Mutating an antibody Fv against glycine cleavage system H protein

The target is glycine cleavage system H protein from unclassified Nitrosomonadales: MRTINELKFSQDHVWLAHIDSNKYHLGITDFAQDLLGDIVFVDIKLNVAIPPNSPLGIIESVKTASDIVSPANIKVIGLNPLIEKSPETINDKPYETWICEITLDSDVEIDNLLNYEHYLDLIKE

The starting Fv, numbered sequentially along its heavy and light chains, is: VH: EVQLQQSGAELVRPGALVKLSCKASGFTLTDRAIHWVKQRPEQGLEWIGWIAPRFGKTIYDPRFRGKASITADTSSNTAYLQLSSLTSEDAAVYYCATGPGGRAFLIAYWGQGTTLTVSA VL: DIQMTQSPSSLFASLGGKVTITCKASQDISRFLAWFQHKPGKGPRLLIHYASTLQPGIPSRFSGSGSGRDYSFSISNLEPEDIATYYCLQAHEGRTFGGGTKLEIK

Structure prediction before any mutation:
């Protein structure tokens, strides 16, 4: 299990965790799940290339529907089966509950993401 | 085929309580959100709320809190709208509606509507 | 609570013509906006969702556009069957219908 300090964060409240090679797990932050409320549906674009700052999918809570915004040039290669059956797990364990597995076009794209400390500064209002 | 069959017209007295039903076929009620919508000719469409039966979650528009209660019976595949303390303002057509699985924001399939008349 | 301001409240148009209806949200709704057609005695019919995505079976003379707070819906090549009341619905936070636009053809 990776620590939160090993994660990379986007300004759109998405985190990435390195798995191996060019593969990463992607999820949303605790801040994002708290703003959304109880999550009921997640709909992710599979097997298409997605540029940075473009929607990779939609996440719906009892309160809100929002885009999940891609942090980089990615391709979604797999969905977490837990999300289809129990999307509310994202609320309970946001940094353990990955939504999808992705590939990055280049490792350089990670260099532009925030570490946890800088992400906390971003969400401080 | 996704279908929503609503209960028949109701004539009720002011101050009474009524429970309207919406029976789903072609899908399992636990897989989708069920919305309720009020329609009056001069007021247009008003969203009352929705239920996500799998999660036991119900959300109401603030204007309908204390007026409306949305429930679901997964064993009979039926959603319900209960309206209390009826007044003439509650006389309307009430629709239940749903969307494809996993997309609560799509309200694509509608019941035929139930007309509620409130008279002294 | 998100407010939706739909304009105009009524429209008169000619067969074969074009009409445009607008909805303005009180805050950014991130394109979570749908358009419905409603005829007396029938349930509403979903025409467009996610601001511009046409539902299956809906003719391409119906279109939608917009982002942020400002959204538009158009019907081109008007037909008699288009006589109806049209509503926008925001689905970003809660659900809020616009006030409706009654379309009459003269």
């Amino acid at each position: 299990m990776r620590t939160i300090n090993e994660l990379k964060f986007s300004q759109d409240h998405v985190w990435l965790a390195h798995i191996d090679s060019n593969k990463y797990h992607l999820g949303i932050t605790d801040f994002a799940q708290d703003l959304l409320g109880d999550i009921v549906f997640v709909d992710i674009k599979l097997n298409v290339a997605i540029p940075p700052n473009s929607p990779l999918g939609i996440i719906e809570s009892v309160k809100t529907a929002s885009d999940i915004v891609s942090p980089a040039n990615i391709k979604v290669i797999g969905l977490n089966p837990l999300i289809e059956k129990s999307p509310e797990t994202i609320n309970d364990k946001p940094y353990e509950t990955w939504i999808c597995e992705i590939t990055l076009d280049s490792d350089v794209e990670i260099d532009n993401l925030l570490n946890y400390e800088h992400y906390l500064d971003l969400i401080k209002e | 085929e996704v279908q929503l069959q609503q209960s028949g017209a109701e004539l009720v007295r002011p101050g009474a309580l009524v429970k309207l039903s919406c029976k789903a076929s072609g899908f399992t009620l636990t897989d989708r959100a069920i919305h309720w919508v009020k329609q009056r000719p001069e007021q247009g469409l008003e969203w009352i709320g929705w239920i996500a039966p799998r999660f036991g979650k119900t959300i109401y528009d603030p204007r309908f809190r204390g007026k409306a209660s949305i429930t679901a019976d997964t064993s009979s595949n039926t959603a319900y709208l209960q309206l209390s303390s009826l007044t003439s303002e509650d006389a309307a057509v009430y629709y239940c509606a749903t969307g494809p699985g996993g997309r609560a924001f799509l309200i694509a399939y509608w019941g035929q509507g139930t007309t509620l008349t409130v008279s002294a | 609570d998100i407010q939706m301001t739909q304009s105009p409240s009524s429209l008169f148009a000619s067969l074969g013509g074009k009409v445009t209806i607008t909805c303005k949200a009180s805050q950014d709704i991130s394109r979570f906006l749908a358009w419905f057609q409603h005829k007396p005695g029938k349930g509403p019919r979903l025409l467009i969702h996610y601001a511009s995505t046409l539902q299956p079976g809906i003719p391409s003379r119906f279109s939608g556009s917009g982002s942020g707070r400002d959204y538009s819906f158009s019907i081109s090549n008007l037909e008699p069957e288009d006589i109806a009341t049209y509503y926008c619905l925001q689905a970003h936070e809660g659900r809020t219908f616009g006030g409706g636009t009654k379309l009459e053809i003269k």

Nothing here comes from a binding experiment; every structure and outcome is a prediction.

1. The first mutant combines heavy F105→G and light Y50→G. In the starting design, our first incumbent, heavy F105 lies against target I58 and E60 and hydrogen-bonds to E60 through its backbone, while light Y50 hydrogen-bonds to target D67. Against the incumbent, predicted binding is judged far worse. No reliable binding pose emerges. Glycine removes both rings, probably leaving gaps, but the two losses cannot be weighed separately.

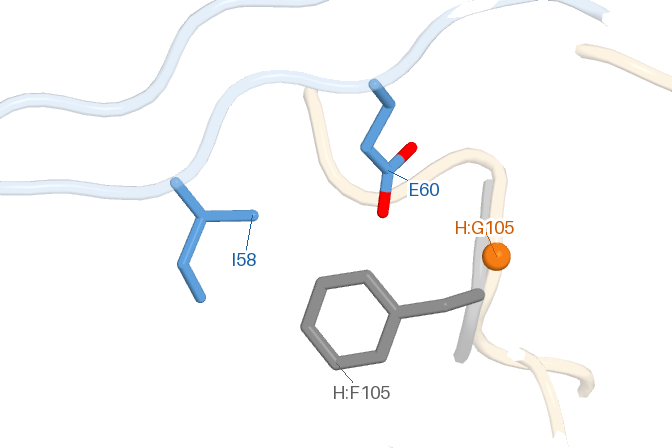
Heavy F105→G is overlaid on the earlier pose near target I58 and E60, with the old side chain gray, the new residue orange and the target's residues blue. The close-ups each come from a single predicted structure, whose polar contacts are dashed; the discussion ignores those that don't recur across predictions.

2. Heavy F105→S replaces the same ring, alongside light H92→F, where the histidine makes two hydrogen bonds to the backbone of target A65. The pair likely disfavors complex formation, and strongly. The mutant cannot be placed with confidence. A small polar serine may cover target I58 poorly, though the light mutation could also contribute.

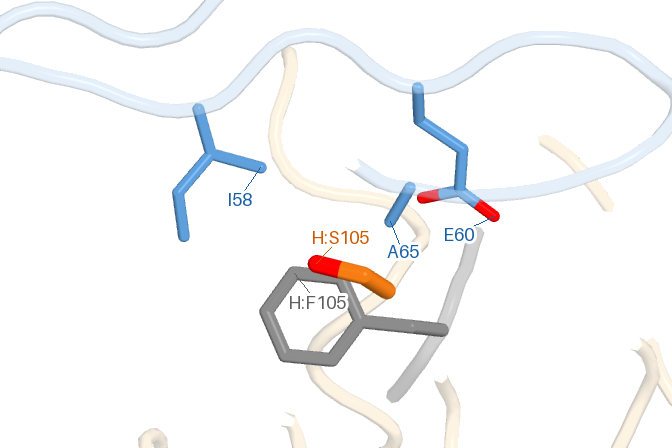
Heavy F105→S is shown with target I58, E60 and A65.

3. Heavy R54→Y replaces an arginine that hydrogen-bonds to the backbone of target K85, and heavy F105→H changes the ring over target I58 and E60. When both are applied, contact with the target should weaken sharply. The pose is again uncertain. Histidine is aromatic but much more polar than phenylalanine, so a ring alone may not suffice here.

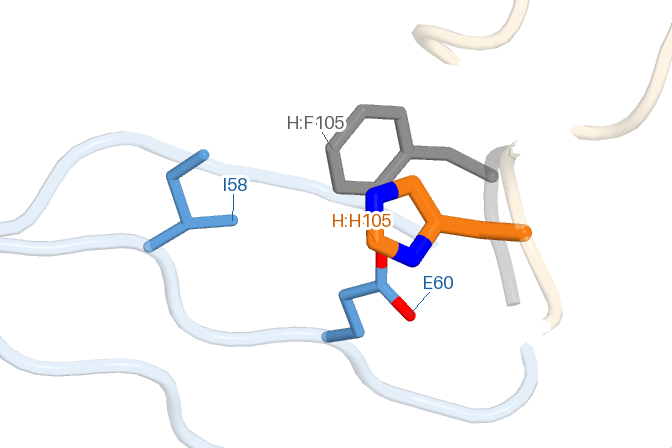
Heavy F105→H is overlaid on the earlier pose beside target I58 and E60.

4. Heavy R103→K alters a residue salt-bridged to target D43, and light A91→L enlarges one that only grazes target A65. With these in place, the binder is predicted to fall far short of the incumbent. There is no dependable pose to inspect. Lysine keeps the charge but lacks arginine's reach and flat hydrogen-bonding head, which may matter, although the leucine could equally be responsible.

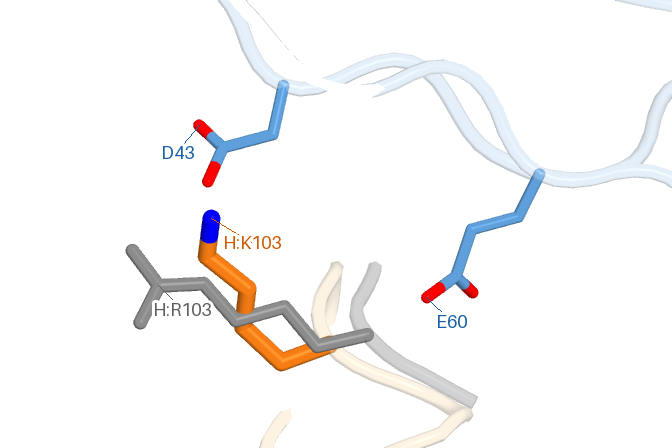
Heavy R103→K is overlaid on the earlier pose near target D43 and E60.

5. This mutant carries heavy A33→P and R103→L with light S30→P and G94→D. Heavy A33 brushes target F41, heavy R103 pairs with target D43, light S30 brushes target D67, and light G94 shares a backbone hydrogen bond with target K63. In the model, the set appears detrimental to binding. Heavy L103 rests on target F41, heavy P33 has no stable contact, and both light positions keep their interactions. Light R95 gains a salt bridge to target E60. Losing the charge at heavy 103 beside acidic target residues is one plausible cost among four changes.

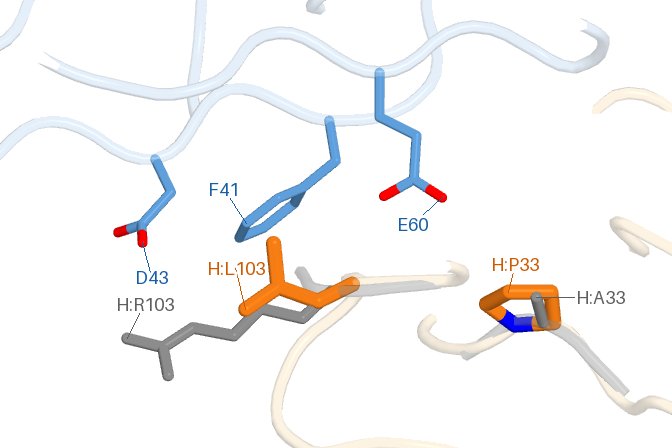
Heavy R103→L and A33→P are shown with target F41, D43 and E60.

6. Heavy F105→R and light H92→R replace the ring on target I58 and E60 and the histidine bonded to target A65. Compared with the incumbent, still the starting design, computed binding is far worse. The model settles on no trustworthy pose. Arginine might seem a natural partner for target E60, but nonpolar packing may count for more at heavy 105.

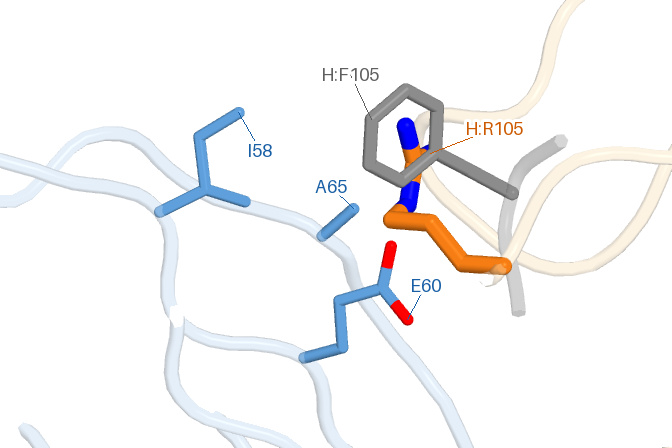
Heavy F105→R is overlaid on the earlier pose with target I58, E60 and A65.

7. Heavy R54→Q, R103→K and F105→Q come with light F32→R. The original heavy residues reach target K85, D43 and the I58 and E60 pair, respectively, while light F32 spreads across target I58, A65, S66 and D67. The combination likely disfavors complex formation by a wide margin. No convincing pose results. Making both phenylalanines around target I58 polar could be costly, though no mutation is isolated.

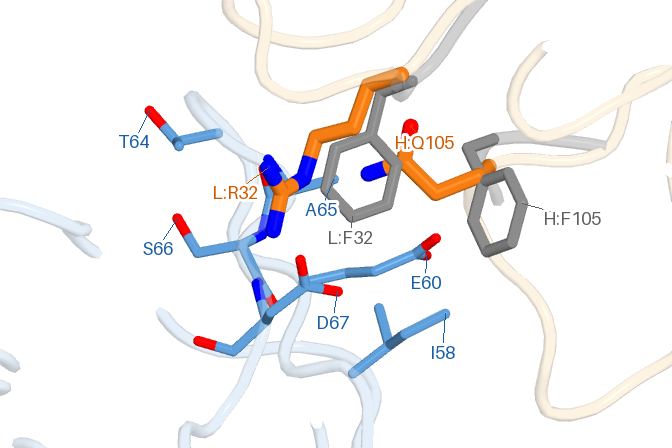
Light F32→R and heavy F105→Q are overlaid on the earlier pose with target I58, E60 and T64 through D67.

8. Heavy F55→M replaces a ring resting on target V40, P87 and E88, and heavy F105→L replaces the one on target I58 and E60. With both applied, binding should strengthen, and this mutant becomes the incumbent. Heavy M55 only skims target E88, while heavy L105 sits against target E60. These sparser contacts do not explain the gain. Still, leucine is the first replacement at heavy 105 to retain hydrophobic bulk, suggesting that this matters more than aromaticity.

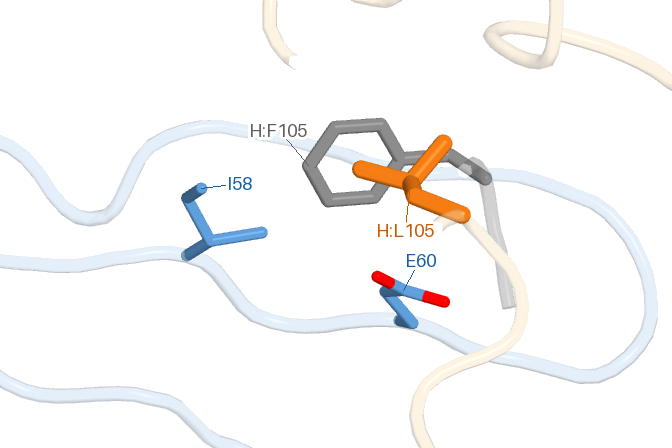
Heavy F105→L is shown beside target I58 and E60.

9. Heavy W50→K removes an indole lying on target V62, and heavy A52→L extends a residue that hardly reaches target V40 and V62. The resulting binder is predicted to underperform the incumbent badly. Heavy K50 hydrogen-bonds to the backbone of target V62, heavy L52 packs against that valine, and heavy M55 meets target V40. These contacts probably cannot repay exchanging a broad ring for a charge next to a hydrophobic side chain.

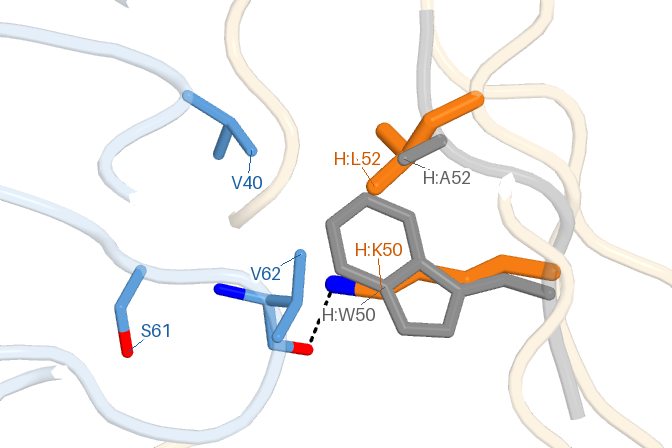
Heavy W50→K and A52→L are shown with target V40, S61 and V62.

10. Heavy R54→L is paired with light E93→L. In the incumbent, heavy R54 hydrogen-bonds to the backbones of target V40 and K85, leans on target P87 and forms a salt bridge with target E88; light E93 just grazes target K63 and T64. The pair appears severely detrimental to predicted binding. No credible pose is found. Leucine cannot reproduce the arginine's polar interactions, a plausible cause, though the glutamate's loss may also count.

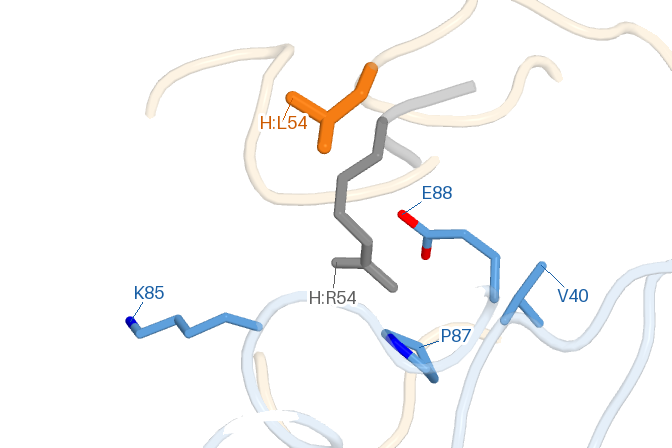
Heavy R54→L is overlaid on the earlier pose with target V40, K85, P87 and E88.

11. Light H92→K alone replaces the histidine bonded to the backbone of target A65. Against the incumbent, modelled binding is judged better, and the mutation is carried forward. Light K92 keeps both bonds to target A65 and adds one from its own backbone to target T64. Here the credit belongs to a single mutation. Because the added bond uses the backbone, lysine may help by letting the loop settle against the target strand.

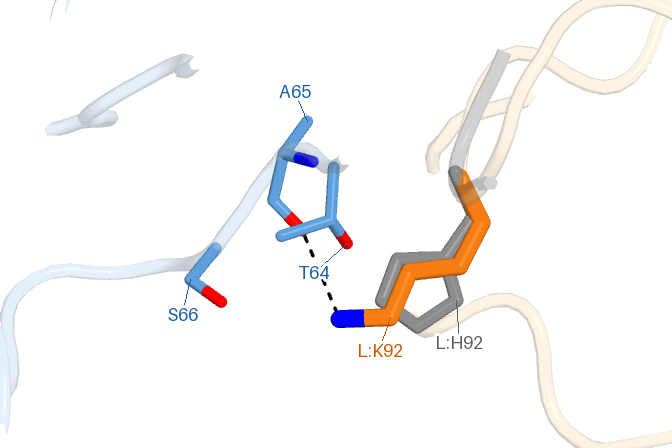
Light H92→K is shown with target T64, A65 and S66.

12. Heavy W50→Y, I59→L and G102→K join light A91→Y. Heavy W50 and I59 both press on target V62, while heavy G102 and light A91 make only glancing contact with target F41 and A65, respectively. The set likely favors complex formation, and all four enter the incumbent. Heavy Y50 both packs against target V62 and hydrogen-bonds to its backbone, heavy L59 spans target V62 and K63, and the other two remain peripheral. Heavy L105 trades target A65 for V40, and light G94 regains its backbone bond to target K63. Meanwhile, heavy R103 loses target D43 and light Y50 loses target I58. Tyrosine at heavy 50 may help by uniting tryptophan's packing with the hydrogen bond lysine made, but its share is not isolated.

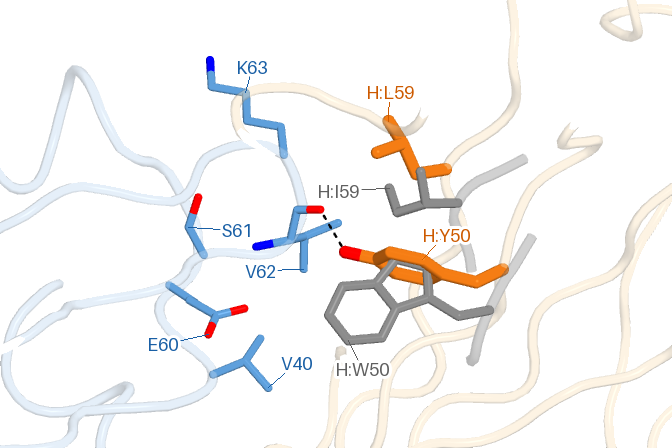
Heavy W50→Y and I59→L are shown with target V40 and E60 through K63.

13. Heavy P53→L and A104→P change two residues with no consistent target contact in the incumbent. When they are applied, binding should stay about the same, so the incumbent is retained. Heavy L53 still finds no steady partner, while heavy P104 lies on target F41. Heavy M55 gains target V40, light Y50 recovers target I58, and heavy K57 shifts its packing from target D38 to V62. Heavy R54 lets go of target V40 and P87, so gains and losses may cancel.

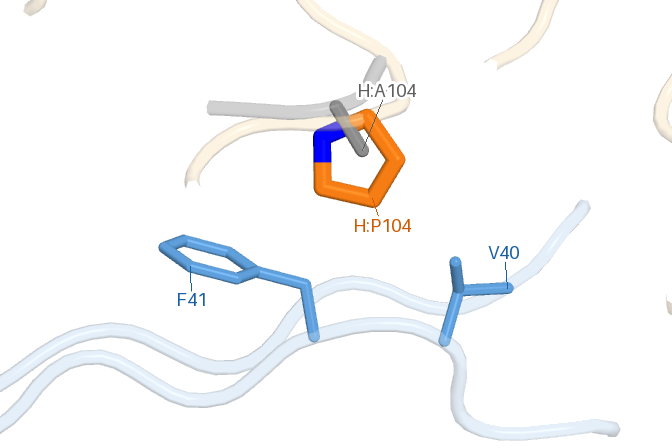
Heavy A104→P is shown with target V40 and F41.

14. Heavy A104→P now comes with heavy A52→L. The first alanine has no steady contact, and the second lightly touches target V62. With both mutations in place, the binder is predicted to outperform the incumbent, and replaces it. Heavy L52 meets target V40, and heavy P104 covers target V40 and F41. The surrounding shifts repeat those of mutant 13, pointing to leucine 52 and fuller burial of target V40 as the likely difference, at least alongside the proline. This also suggests that heavy K50 was the main liability in mutant 9.

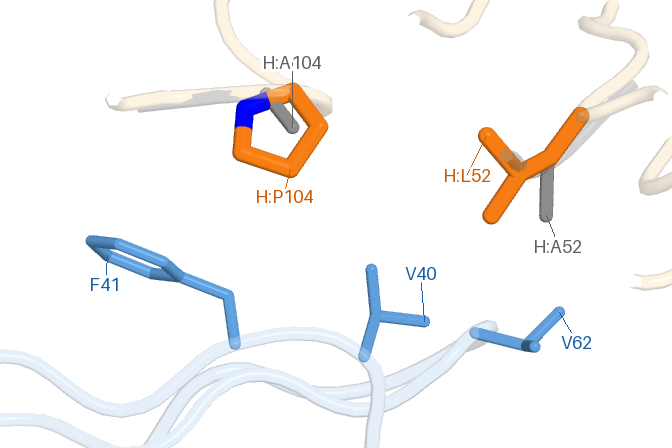
Heavy A104→P and A52→L are shown with target V40, F41 and V62.

15. Heavy K57→S shortens a lysine that forms a salt bridge with target D38 and rests on target V62. Light F32→I replaces the ring spanning target I58, A65, S66 and D67. The pair appears strongly detrimental to computed binding and is not kept. Heavy S57 retains only target V62, and light I32 only target I58 and A65. Light K92 gains a backbone bond to target T64, but heavy L52 leaves target V40, and heavy L59 and light G94 lose target K63. The missing charge pair, the narrower side chain or both may loosen the wider interface.

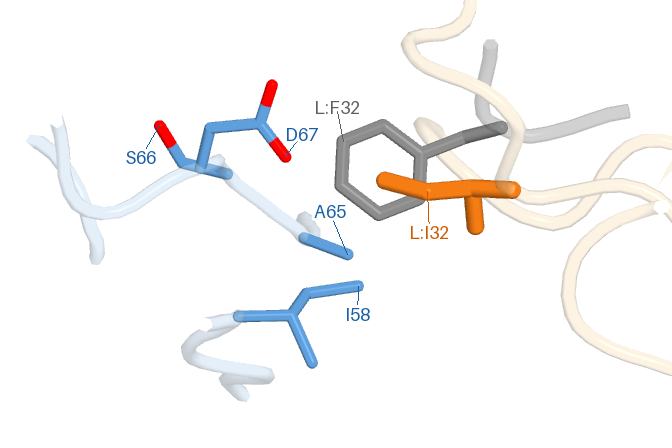
Light F32→I is shown with target I58, A65, S66 and D67.

The best design overall is mutant 14, predicted to bind far better than the start, with a confidently modelled interface. It carries heavy W50→Y, A52→L, F55→M, I59→L, G102→K, A104→P and F105→L, plus light A91→Y and H92→K.

Its sequence is: VH: EVQLQQSGAELVRPGALVKLSCKASGFTLTDRAIHWVKQRPEQGLEWIGYILPRMGKTLYDPRFRGKASITADTSSNTAYLQLSSLTSEDAAVYYCATGPGKRPLLIAYWGQGTTLTVSA VL: DIQMTQSPSSLFASLGGKVTITCKASQDISRFLAWFQHKPGKGPRLLIHYASTLQPGIPSRFSGSGSGRDYSFSISNLEPEDIATYYCLQYKEGRTFGGGTKLEIK

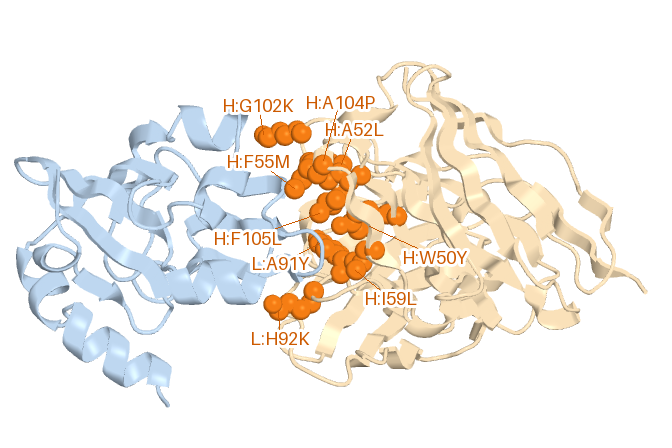
The whole final complex is shown with the target pale blue, the binder pale orange and the side chains that differ from the start as orange spheres.

The predictions favor a binder that covers target V40, F41 and V62 with nonpolar side chains. Heavy L52, M55, P104 and L105 gather on target V40, with the proline also reaching target F41. Heavy Y50 and L59 cover target V62, the tyrosine adding a hydrogen bond to its backbone. Long positive side chains complement the nearby acids, heavy K57 pairing with target D38 and heavy R103 with target E60 while also lying on target F41.

On the light chain, the predictions favor aromatic F32 and Y50 over target I58 and D67. Light K92 hydrogen-bonds to target A65 and S66, and light G94 bonds backbone to backbone with target K63.

They disfavor tiny, polar or charged residues at heavy 105, lysine at heavy 50, loss of either light-chain ring, and replacement of heavy R54, K57 or R103, although R54 is not among the final design's main contacts. Each of these cautions comes from mutants with several changes, so each remains an inference.